Researcher: A lone cysteine sits in this site, among short strands and near a proline-rich tail. The target is CcmA, a Bacteroidota protein involved in cell shape determination: MRNSKSKSKSDHSIESQPIDTVIGTDILFKGDIRGESIIRVDGTVEGNLSLSKGIVVGEKAKVTGNLKSDRIIIYGSISGDIECKELNIKSSGTVNGNIQADNVEIEMGGKYNGNLSMQPSPPLHRQKTKKTAESNG

The starting binder is a nanobody, numbered sequentially along its chain: QVKLEESGGGLVQAGRSLRLSCAASEHIEDFSAMGWFRQAPGKERESVAVIRMVGGRTSYADSVKGRFTISRDNAKKTLYLQMNSLKPEDTAVYYCAAARNINGDDISWGQGTQVTVSS

Predicted structure:
Amino acid sequence: MRNSKSKSKSDHSIESQPIDTVIGTDILFKGDIRGESIIRVDGTVEGNLSLSKGIVVGEKAKVTGNLKSDRIIIYGSISGDIECKELNIKSSGTVNGNIQADNVEIEMGGKYNGNLSMQPSPPLHRQKTKKTAESNG
Amino acid sequence: QVKLEESGGGLVQAGRSLRLSCAASEHIEDFSAMGWFRQAPGKERESVAVIRMVGGRTSYADSVKGRFTISRDNAKKTLYLQMNSLKPEDTAVYYCAAARNINGDDISWGQGTQVTVSS
């Protein structure tokens, strides 16, 4: 007898959770969105998205701006910086920008260009030892 | 331009505690990282504690590990530094700092608050 048990394990699929906000495919949204819920973007966004529980960027979506969330799933195109705990770039996804994340998965076919850091940013906690006082040239 | 305003400094006896606050004029979750720095007389400014705004991971200078704790309250737009077991060597002006981007090259600074620890 076949085992039909689901394998929806500890990954907390944000795609199976209630989504409070959807930006539809025909929408151009300019501005910032903040919240503690999950957003799905299928249209075009010019601005920053800070939604603590999740951001899903659909295959036809284009986002120009910074994304901040615990979990981010990218099927479409991002130009800007990404900060999260968990990042998943799907085979159709493209990201151009800097990433700070705890864990990253890029599926075969996914594209990424930029700098990736998986640890705290060193520049903020580093002291500056001297002023670069260039001589009067 | 963000305004950062520190408070909570003062004169305190060694071994005691202080909590510093840094009130921001913007939502602090919009920053990549925030932190506390300090500068003692005749010394260069040094990093004390840093927190990544997404995820809350922290980093501390060796000299304060186990004694200082950085935290934040997004609803109050406020960053905190709890300073326990203070030593005379902790005497300094403490500055709040915020970086907008991941690489930390656009840093905003507060005016500073004096902490003086007497022996």
């Amino acid at each position: 007898m076949r085992n039909s048990k689901s394998k929806s394990k500890s990954d907390h699929s944000i795609e199976s959770q209630p989504i409070d906000t959807v930006i539809g495919t025909d929408i151009l949204f300019k501005g910032d969105i903040r919240g503690e819920s999950i957003i799905r973007v299928d249209g075009t966004v010019e601005g920053n998205l800070s939604l603590s529980k999740g951001i899903v960027v659909g295959e036809k979506a284009k986002v120009t701006g910074n994304l901040k969330s615990d979990r981010i799933i990218i099927y479409g195109s991002i130009s800007g910086d990404i900060e999260c705990k968990e990042l998943n770039i799907k085979s159709s996804g493209t990201v151009n920008g800097n990433i700070q994340a705890d864990n990253v998965e890029i599926e075969m076919g996914g594209k990424y260009n930029g700098n990736l850091s998986m640890q705290p940013s060193p520049p903020l906690h580093r002291q500056k030892t001297k002023k670069t006082a260039e001589s009067n040239g | 331009q963000v305004k950062l305003e520190e408070s909570g400094g003062g004169l305190v006896q060694a071994g005691r505690s202080l909590r510093l606050s840094c009130a921001a004029s913007e939502h602090i979750e919009d920053f990549s990282a925030m932190g506390w720095f300090r500068q003692a007389p005749g010394k260069e400014r040094e990093s004390v504690a840093v927190i990544r705004m997404v995820g809350g991971r922290t980093s501390y200078a060796d000299s304060v590990k186990g004694r200082f704790t950085i935290s934040r309250d997004n609803a109050k737009k406020t960053l905190y530094l709890q300073m326990n077991s203070l030593k005379p060597e902790d005497t300094a002006v403490y500055y709040c700092a915020a970086a907008r981007n991941i690489n930390g090259d656009d840093i905003s600074w507060g005016q500073g608050t004096q902490v003086t620890v007497s022996s």

Modeller: The structures and binding effects are computed rather than measured, and may be mistaken. Each trial mutates the binder and is compared with the running best, which changes only when predicted binding improves.

Researcher: Gly55 in CDR2 grazes target Lys85. Does valine in place of Gly55 hurt or help binding?

Modeller: It is predicted to hurt. Valine only brushes target Cys84 and Asp102, the binder shifts, and its Glu29 and Phe31 lose backbone hydrogen bonds to target Lys68. The loop may need glycine's flexibility.

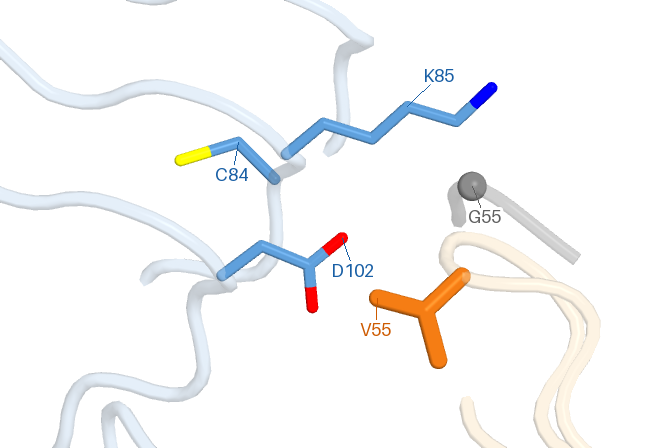
Valine (orange) in place of Gly55 (gray), with target Cys84, Lys85 and Asp102 in blue. Here and below, any dashes link polar atoms that lie close in one sampled model; the discussion ignores those that don't recur across predictions.

Researcher: Ala33 in CDR1 has no lasting target contact. Does serine in place of Ala33 improve binding?

Modeller: Yes, predicted binding goes up, so serine is kept. It finds no steady partner either, but the binder resettles, its Arg52 and Ser59 hydrogen bonding to the backbone of target Gln119 and Pro122 respectively. The benefit is probably indirect.

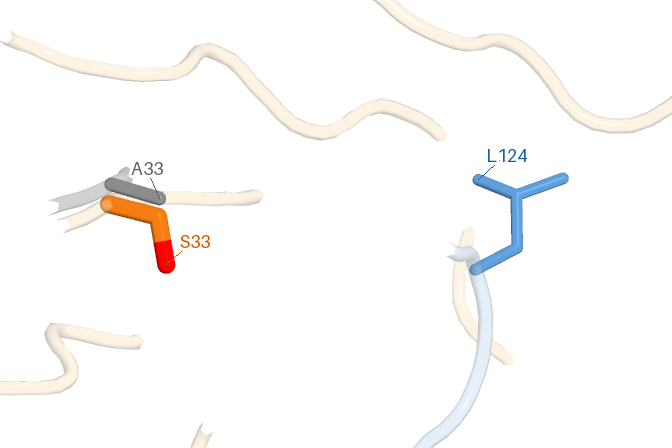
Serine in place of Ala33, with target Leu124.

Researcher: Arg52 in CDR2 lies against target Gln100 and Pro122 and hydrogen bonds to the backbone of Gln119 and Ser121. Is the target held less tightly with lysine in place of Arg52?

Modeller: Yes, less tightly, by prediction. Lysine gains a salt bridge to target Glu83 and a hydrogen bond to Gln100, but drops the backbone bonds. Its single amine probably cannot replace arginine's broad guanidinium group.

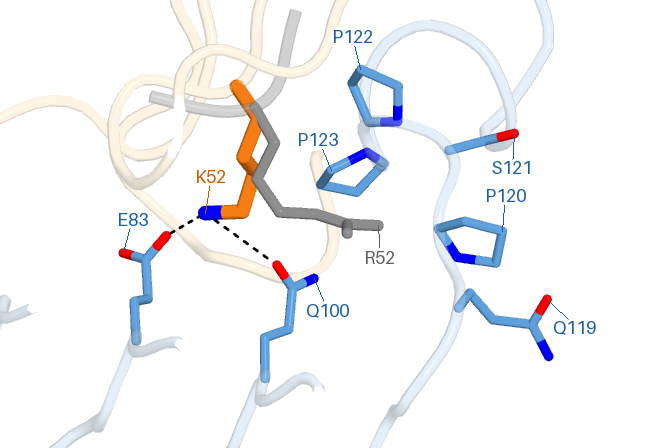
Lysine in place of Arg52, with target Glu83, Gln100, Gln119 and Ser121.

Researcher: Asp30 in CDR1 forms a salt bridge with target Arg34, and its backbone bonds to target Lys68. Is tyrosine in place of Asp30 better or worse than the running best?

Modeller: Worse, as modelled. The ring rests on target Arg34 and Ser50, but binder His27 loses Arg34 and binder Phe31 loses its Lys68 bond. This packing apparently fails to repay the lost contacts.

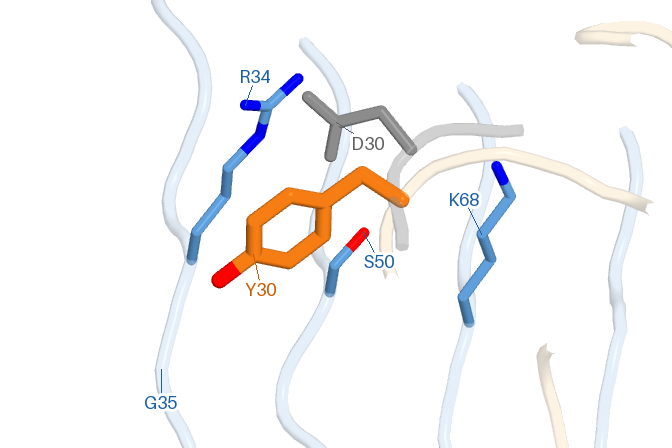
Tyrosine in place of Asp30, with target Arg34, Ser50 and Lys68.

Researcher: Back to Arg52, which grips the target tail's backbone. Is threonine in place of Arg52 predicted to give the better binder?

Modeller: No, predicted worse. Threonine reaches only target Pro122, and binder Arg57 and Ser59 also lose their bonds to the tail. It seems too short for the job.

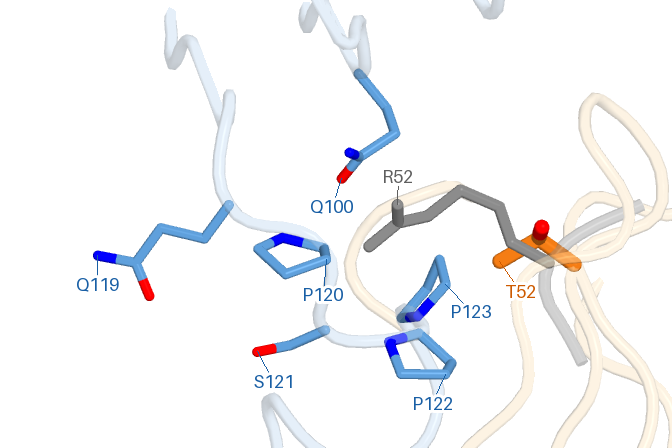
Threonine in place of Arg52, with target Gln100, Ser121 and Pro122.

Researcher: Say whether glycine in place of Arg52, the side chain spanning target Gln100 and the tail, hurts or helps.

Modeller: It hurts in the prediction. Glycine hardly meets target Pro122, and binder Ser59 lets go of the tail, though other residues gain packing there. All three replacements lose the bonds to target Gln119 and Ser121, suggesting that these matter.

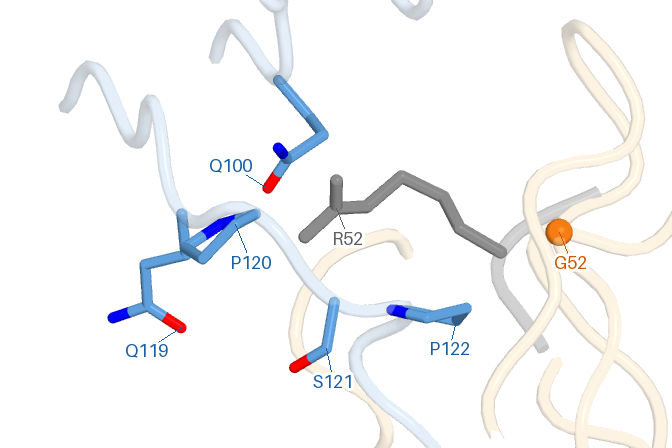
Glycine in place of Arg52, with target Gln119, Ser121 and Pro122.

Researcher: Binder Asp30 still pairs with target Arg34. Does phenylalanine in place of Asp30 make binding better?

Modeller: Yes, computed binding rises, and phenylalanine is carried forward. It spreads over target Asp32, Arg34, Asn48 and Ser50, while binder His27 gains a hydrogen bond to Arg34. Broad packing probably outweighs the salt bridge, and tyrosine's extra hydroxyl may prevent the same fit.

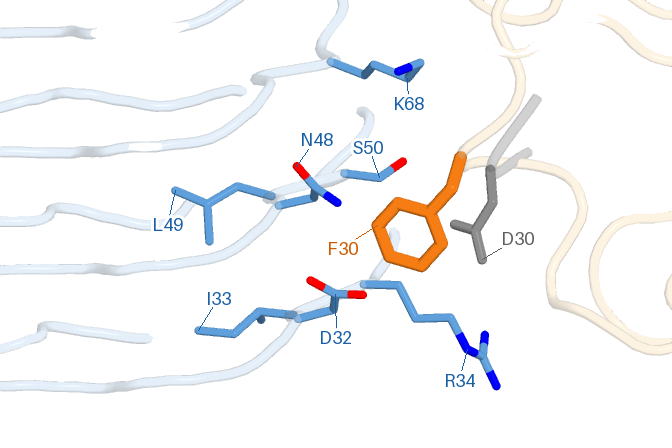
Phenylalanine in place of Asp30, with target Asp32, Arg34, Asn48 and Ser50.

Researcher: Val54 in CDR2 nestles against target Lys68, Glu83 and Cys84. Does threonine in place of Val54 loosen binding?

Modeller: No, it is predicted to be about as tight. Threonine keeps only Glu83, but new contacts, including binder Glu29 against target Arg34, may compensate.

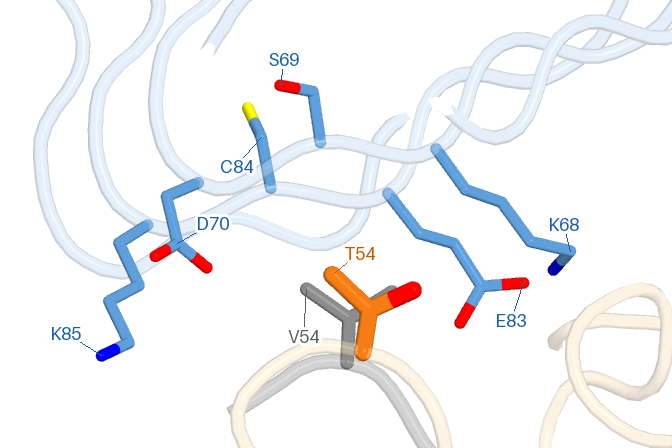
Threonine in place of Val54, with target Lys68, Glu83 and Cys84.

Researcher: Arg57 in CDR2 makes a salt bridge with target Asp102 and leans on Pro120. Is lysine in place of Arg57 better or worse?

Modeller: Neither; predicted binding looks about equal. Lysine gives up the proline contact but keeps the salt bridge, which may suffice.

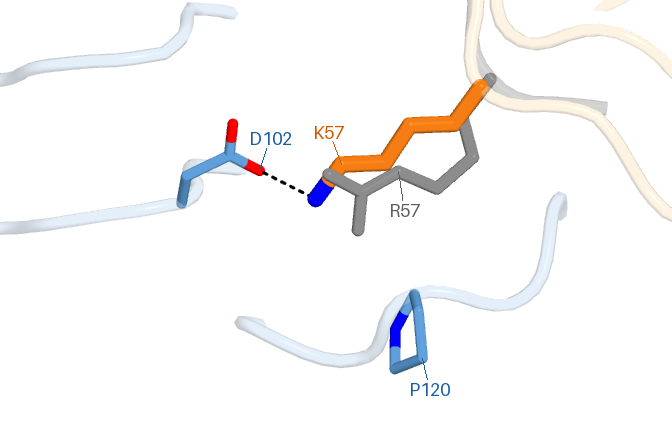
Lysine in place of Arg57, with target Asp102 and Pro120.

Researcher: Ala97, at the base of CDR3, just brushes target Leu124. Is aspartate in place of Ala97 expected to make the better binder?

Modeller: Yes, predicted better, and it joins the running best. Aspartate forms a salt bridge with target Arg126. As the pose adjusts, binder Ser33 also bonds to Arg126, and framework Ser47 to the backbone of target Leu124. The new charge likely anchors the tail.

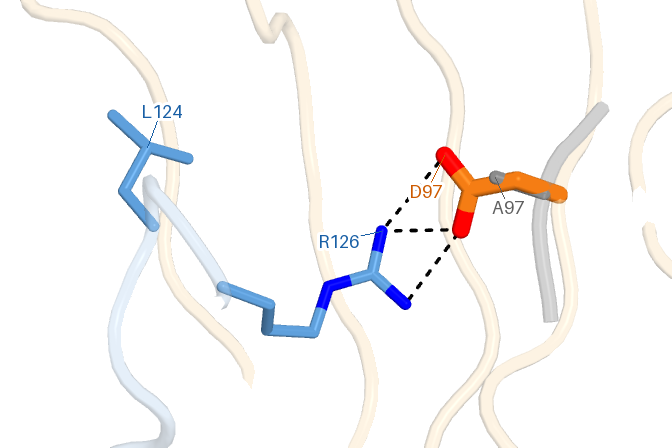
Aspartate in place of Ala97, with target Leu124 and Arg126.

Researcher: Asp106 in CDR3 has no stable partner on the target. Does glutamate in place of Asp106 hurt or help?

Modeller: Neither, by prediction. The longer acid finds no partner either, which probably explains the indifference.

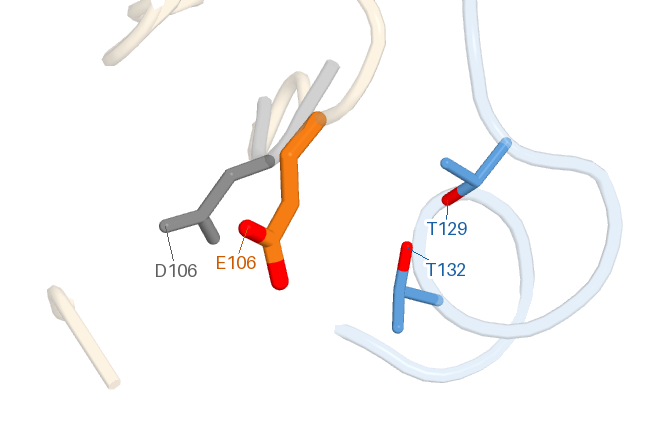
Glutamate in place of Asp106, with target Thr129 and Thr132.

Researcher: Binder Val54 still touches target Lys68, Glu83 and Cys84. Does phenylalanine in place of Val54 improve binding?

Modeller: No, modelled binding stays about the same. The ring also reaches target Ser69 and Lys85, and the contacts do not explain why this brings no gain.

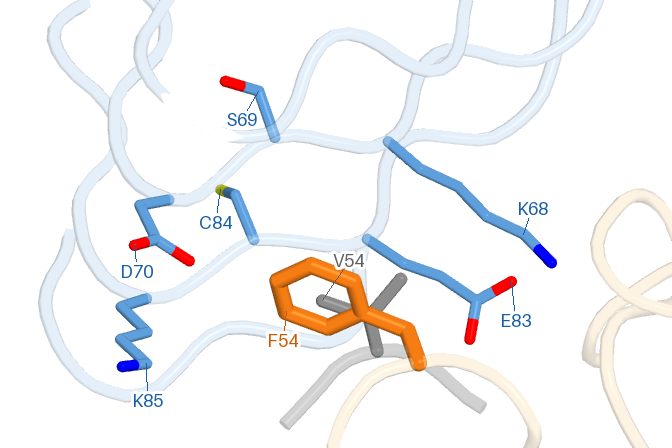
Phenylalanine in place of Val54, with target Lys68, Ser69, Glu83, Cys84 and Lys85.

Researcher: Asp105 in CDR3 skims target Gln127. Is the target bound less tightly with glutamate in place of Asp105?

Modeller: No, about equally tightly in the prediction. Glutamate holds no steady contact, and there is probably little to lose here.

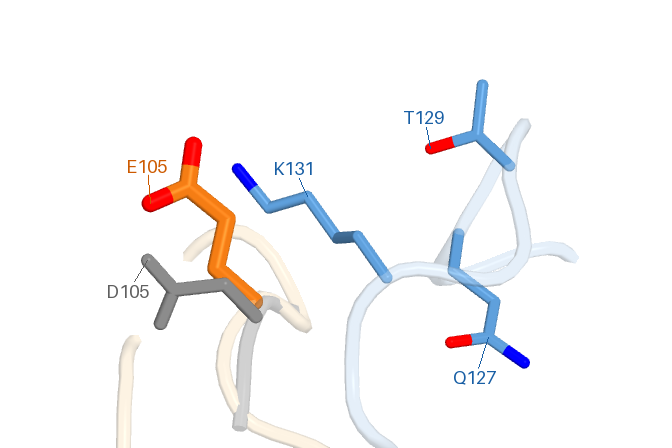
Glutamate in place of Asp105, with target Gln127, Thr129 and Lys131.

Researcher: Binder Arg57 pairs with target Asp102, rests on target Pro120 and bonds to its backbone. Tell me whether asparagine in place of Arg57 is better or worse.

Modeller: Neither; computed binding is about level. Asparagine keeps the Pro120 contacts without the salt bridge. Since lysine does the reverse, either attachment may be enough.

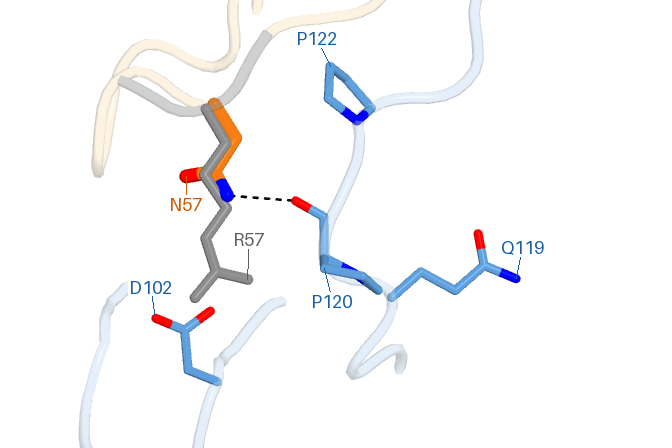
Asparagine in place of Arg57, with target Asp102 and Pro120.

Researcher: Val50 in CDR2 sits against target Pro122, Leu124 and Arg126. Does isoleucine in place of Val50 give the better predicted binder?

Modeller: No, predicted comparable. Isoleucine keeps Pro122 and Leu124, while framework Phe37 takes over the Arg126 contact, apparently an even trade.

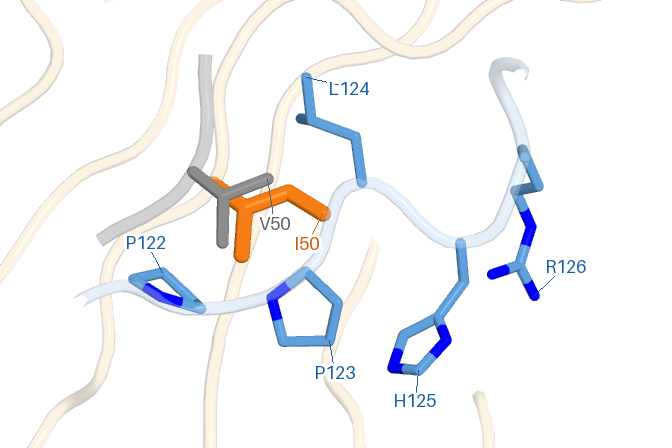
Isoleucine in place of Val50, with target Pro122, Leu124 and Arg126.

Researcher: Binder Asp106 remains without a steady target contact. Say whether serine in place of Asp106 hurts or helps.

Modeller: Neither, as modelled. Serine is also unengaged, though binder Ser33 and Ser47 switch their hydrogen bonds to target His125. The charge here seems dispensable.

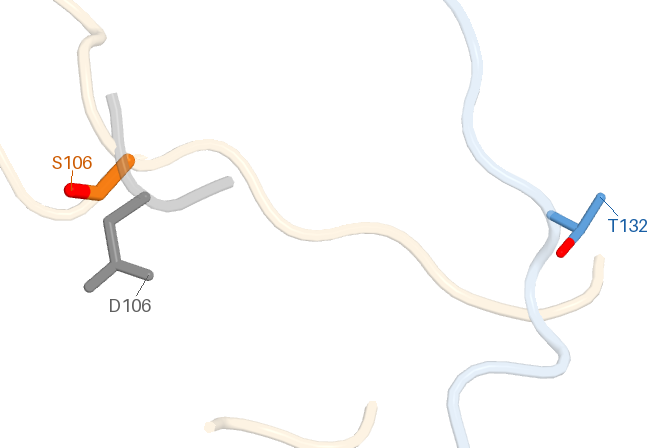
Serine in place of Asp106, with target Thr132.

Researcher: Ser32 in CDR1 hydrogen bonds to target Glu83. Does lysine in place of Ser32 strengthen binding?

Modeller: No, it is predicted to bind far worse. Lysine forms a salt bridge with Glu83, but binder Ile102 loses its packing against target Asp81 and Glu83, and binder Arg52 loses its bond to target Ser121. The long side chain probably crowds a snug spot.

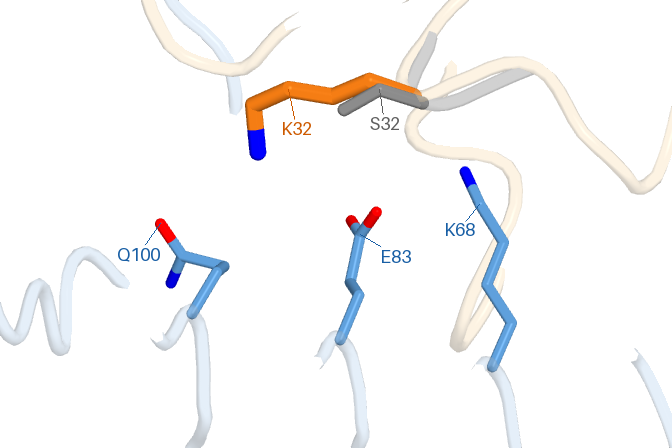
Lysine in place of Ser32, with target Lys68, Glu83 and Gln100.

Researcher: Gly104 in CDR3 lightly touches target Arg126 and Gln127. Does glutamate in place of Gly104 weaken the hold?

Modeller: No, the predicted hold is about the same. Glutamate forms a salt bridge with Arg126, which trades contact with binder Val50 for Phe37. With binder Asp97 already paired to that arginine, another acid may add little.

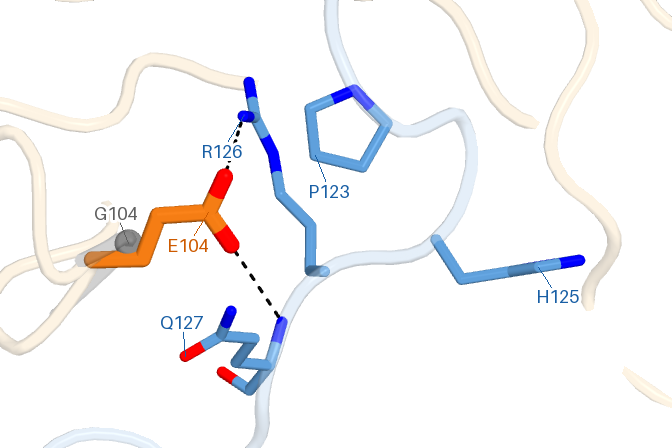
Glutamate in place of Gly104, with target Arg126 and Gln127.

Researcher: Which design is best overall?

Modeller: The one with phenylalanine in place of Asp30, serine in place of Ala33 and aspartate in place of Ala97. It is predicted to bind far better than the start, with a confidently modelled interface: QVKLEESGGGLVQAGRSLRLSCAASEHIEFFSSMGWFRQAPGKERESVAVIRMVGGRTSYADSVKGRFTISRDNAKKTLYLQMNSLKPEDTAVYYCDAARNINGDDISWGQGTQVTVSS

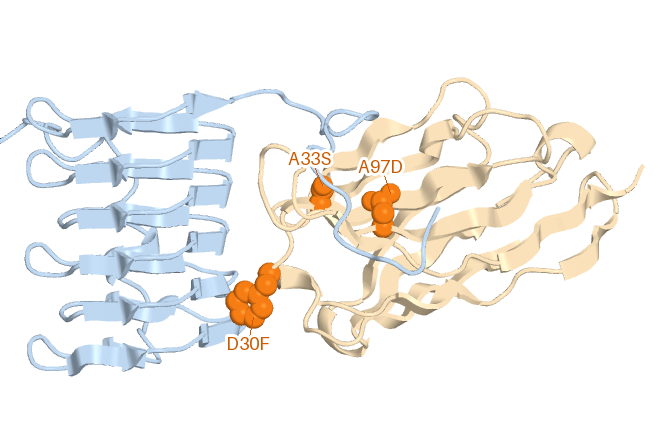
The final complex, with the target pale blue, the binder pale orange and the side chains that differ from the start as orange spheres.

Researcher: What does this target want from a binder?

Modeller: On the strands, the predictions favor phenylalanine at binder position 30, covering the patch around target Arg34, and a small hydrogen bonding residue at 32, facing target Glu83. Binder Ile102 packs broadly nearby, though no trial tests it.

Along the tail, they favor arginine at binder position 52 to hold the target's backbone, and aspartate at 97 to pair with target Arg126, supported by serine at 33. Binder positions 50, 54, 57 and 104 to 106 tolerate the substitutions tried, without gain.

The predictions argue against valine at binder position 55, tyrosine at 30, lysine or smaller residues at 52, and above all lysine at 32. A new salt bridge appears not to pay when it displaces established packing or backbone bonds.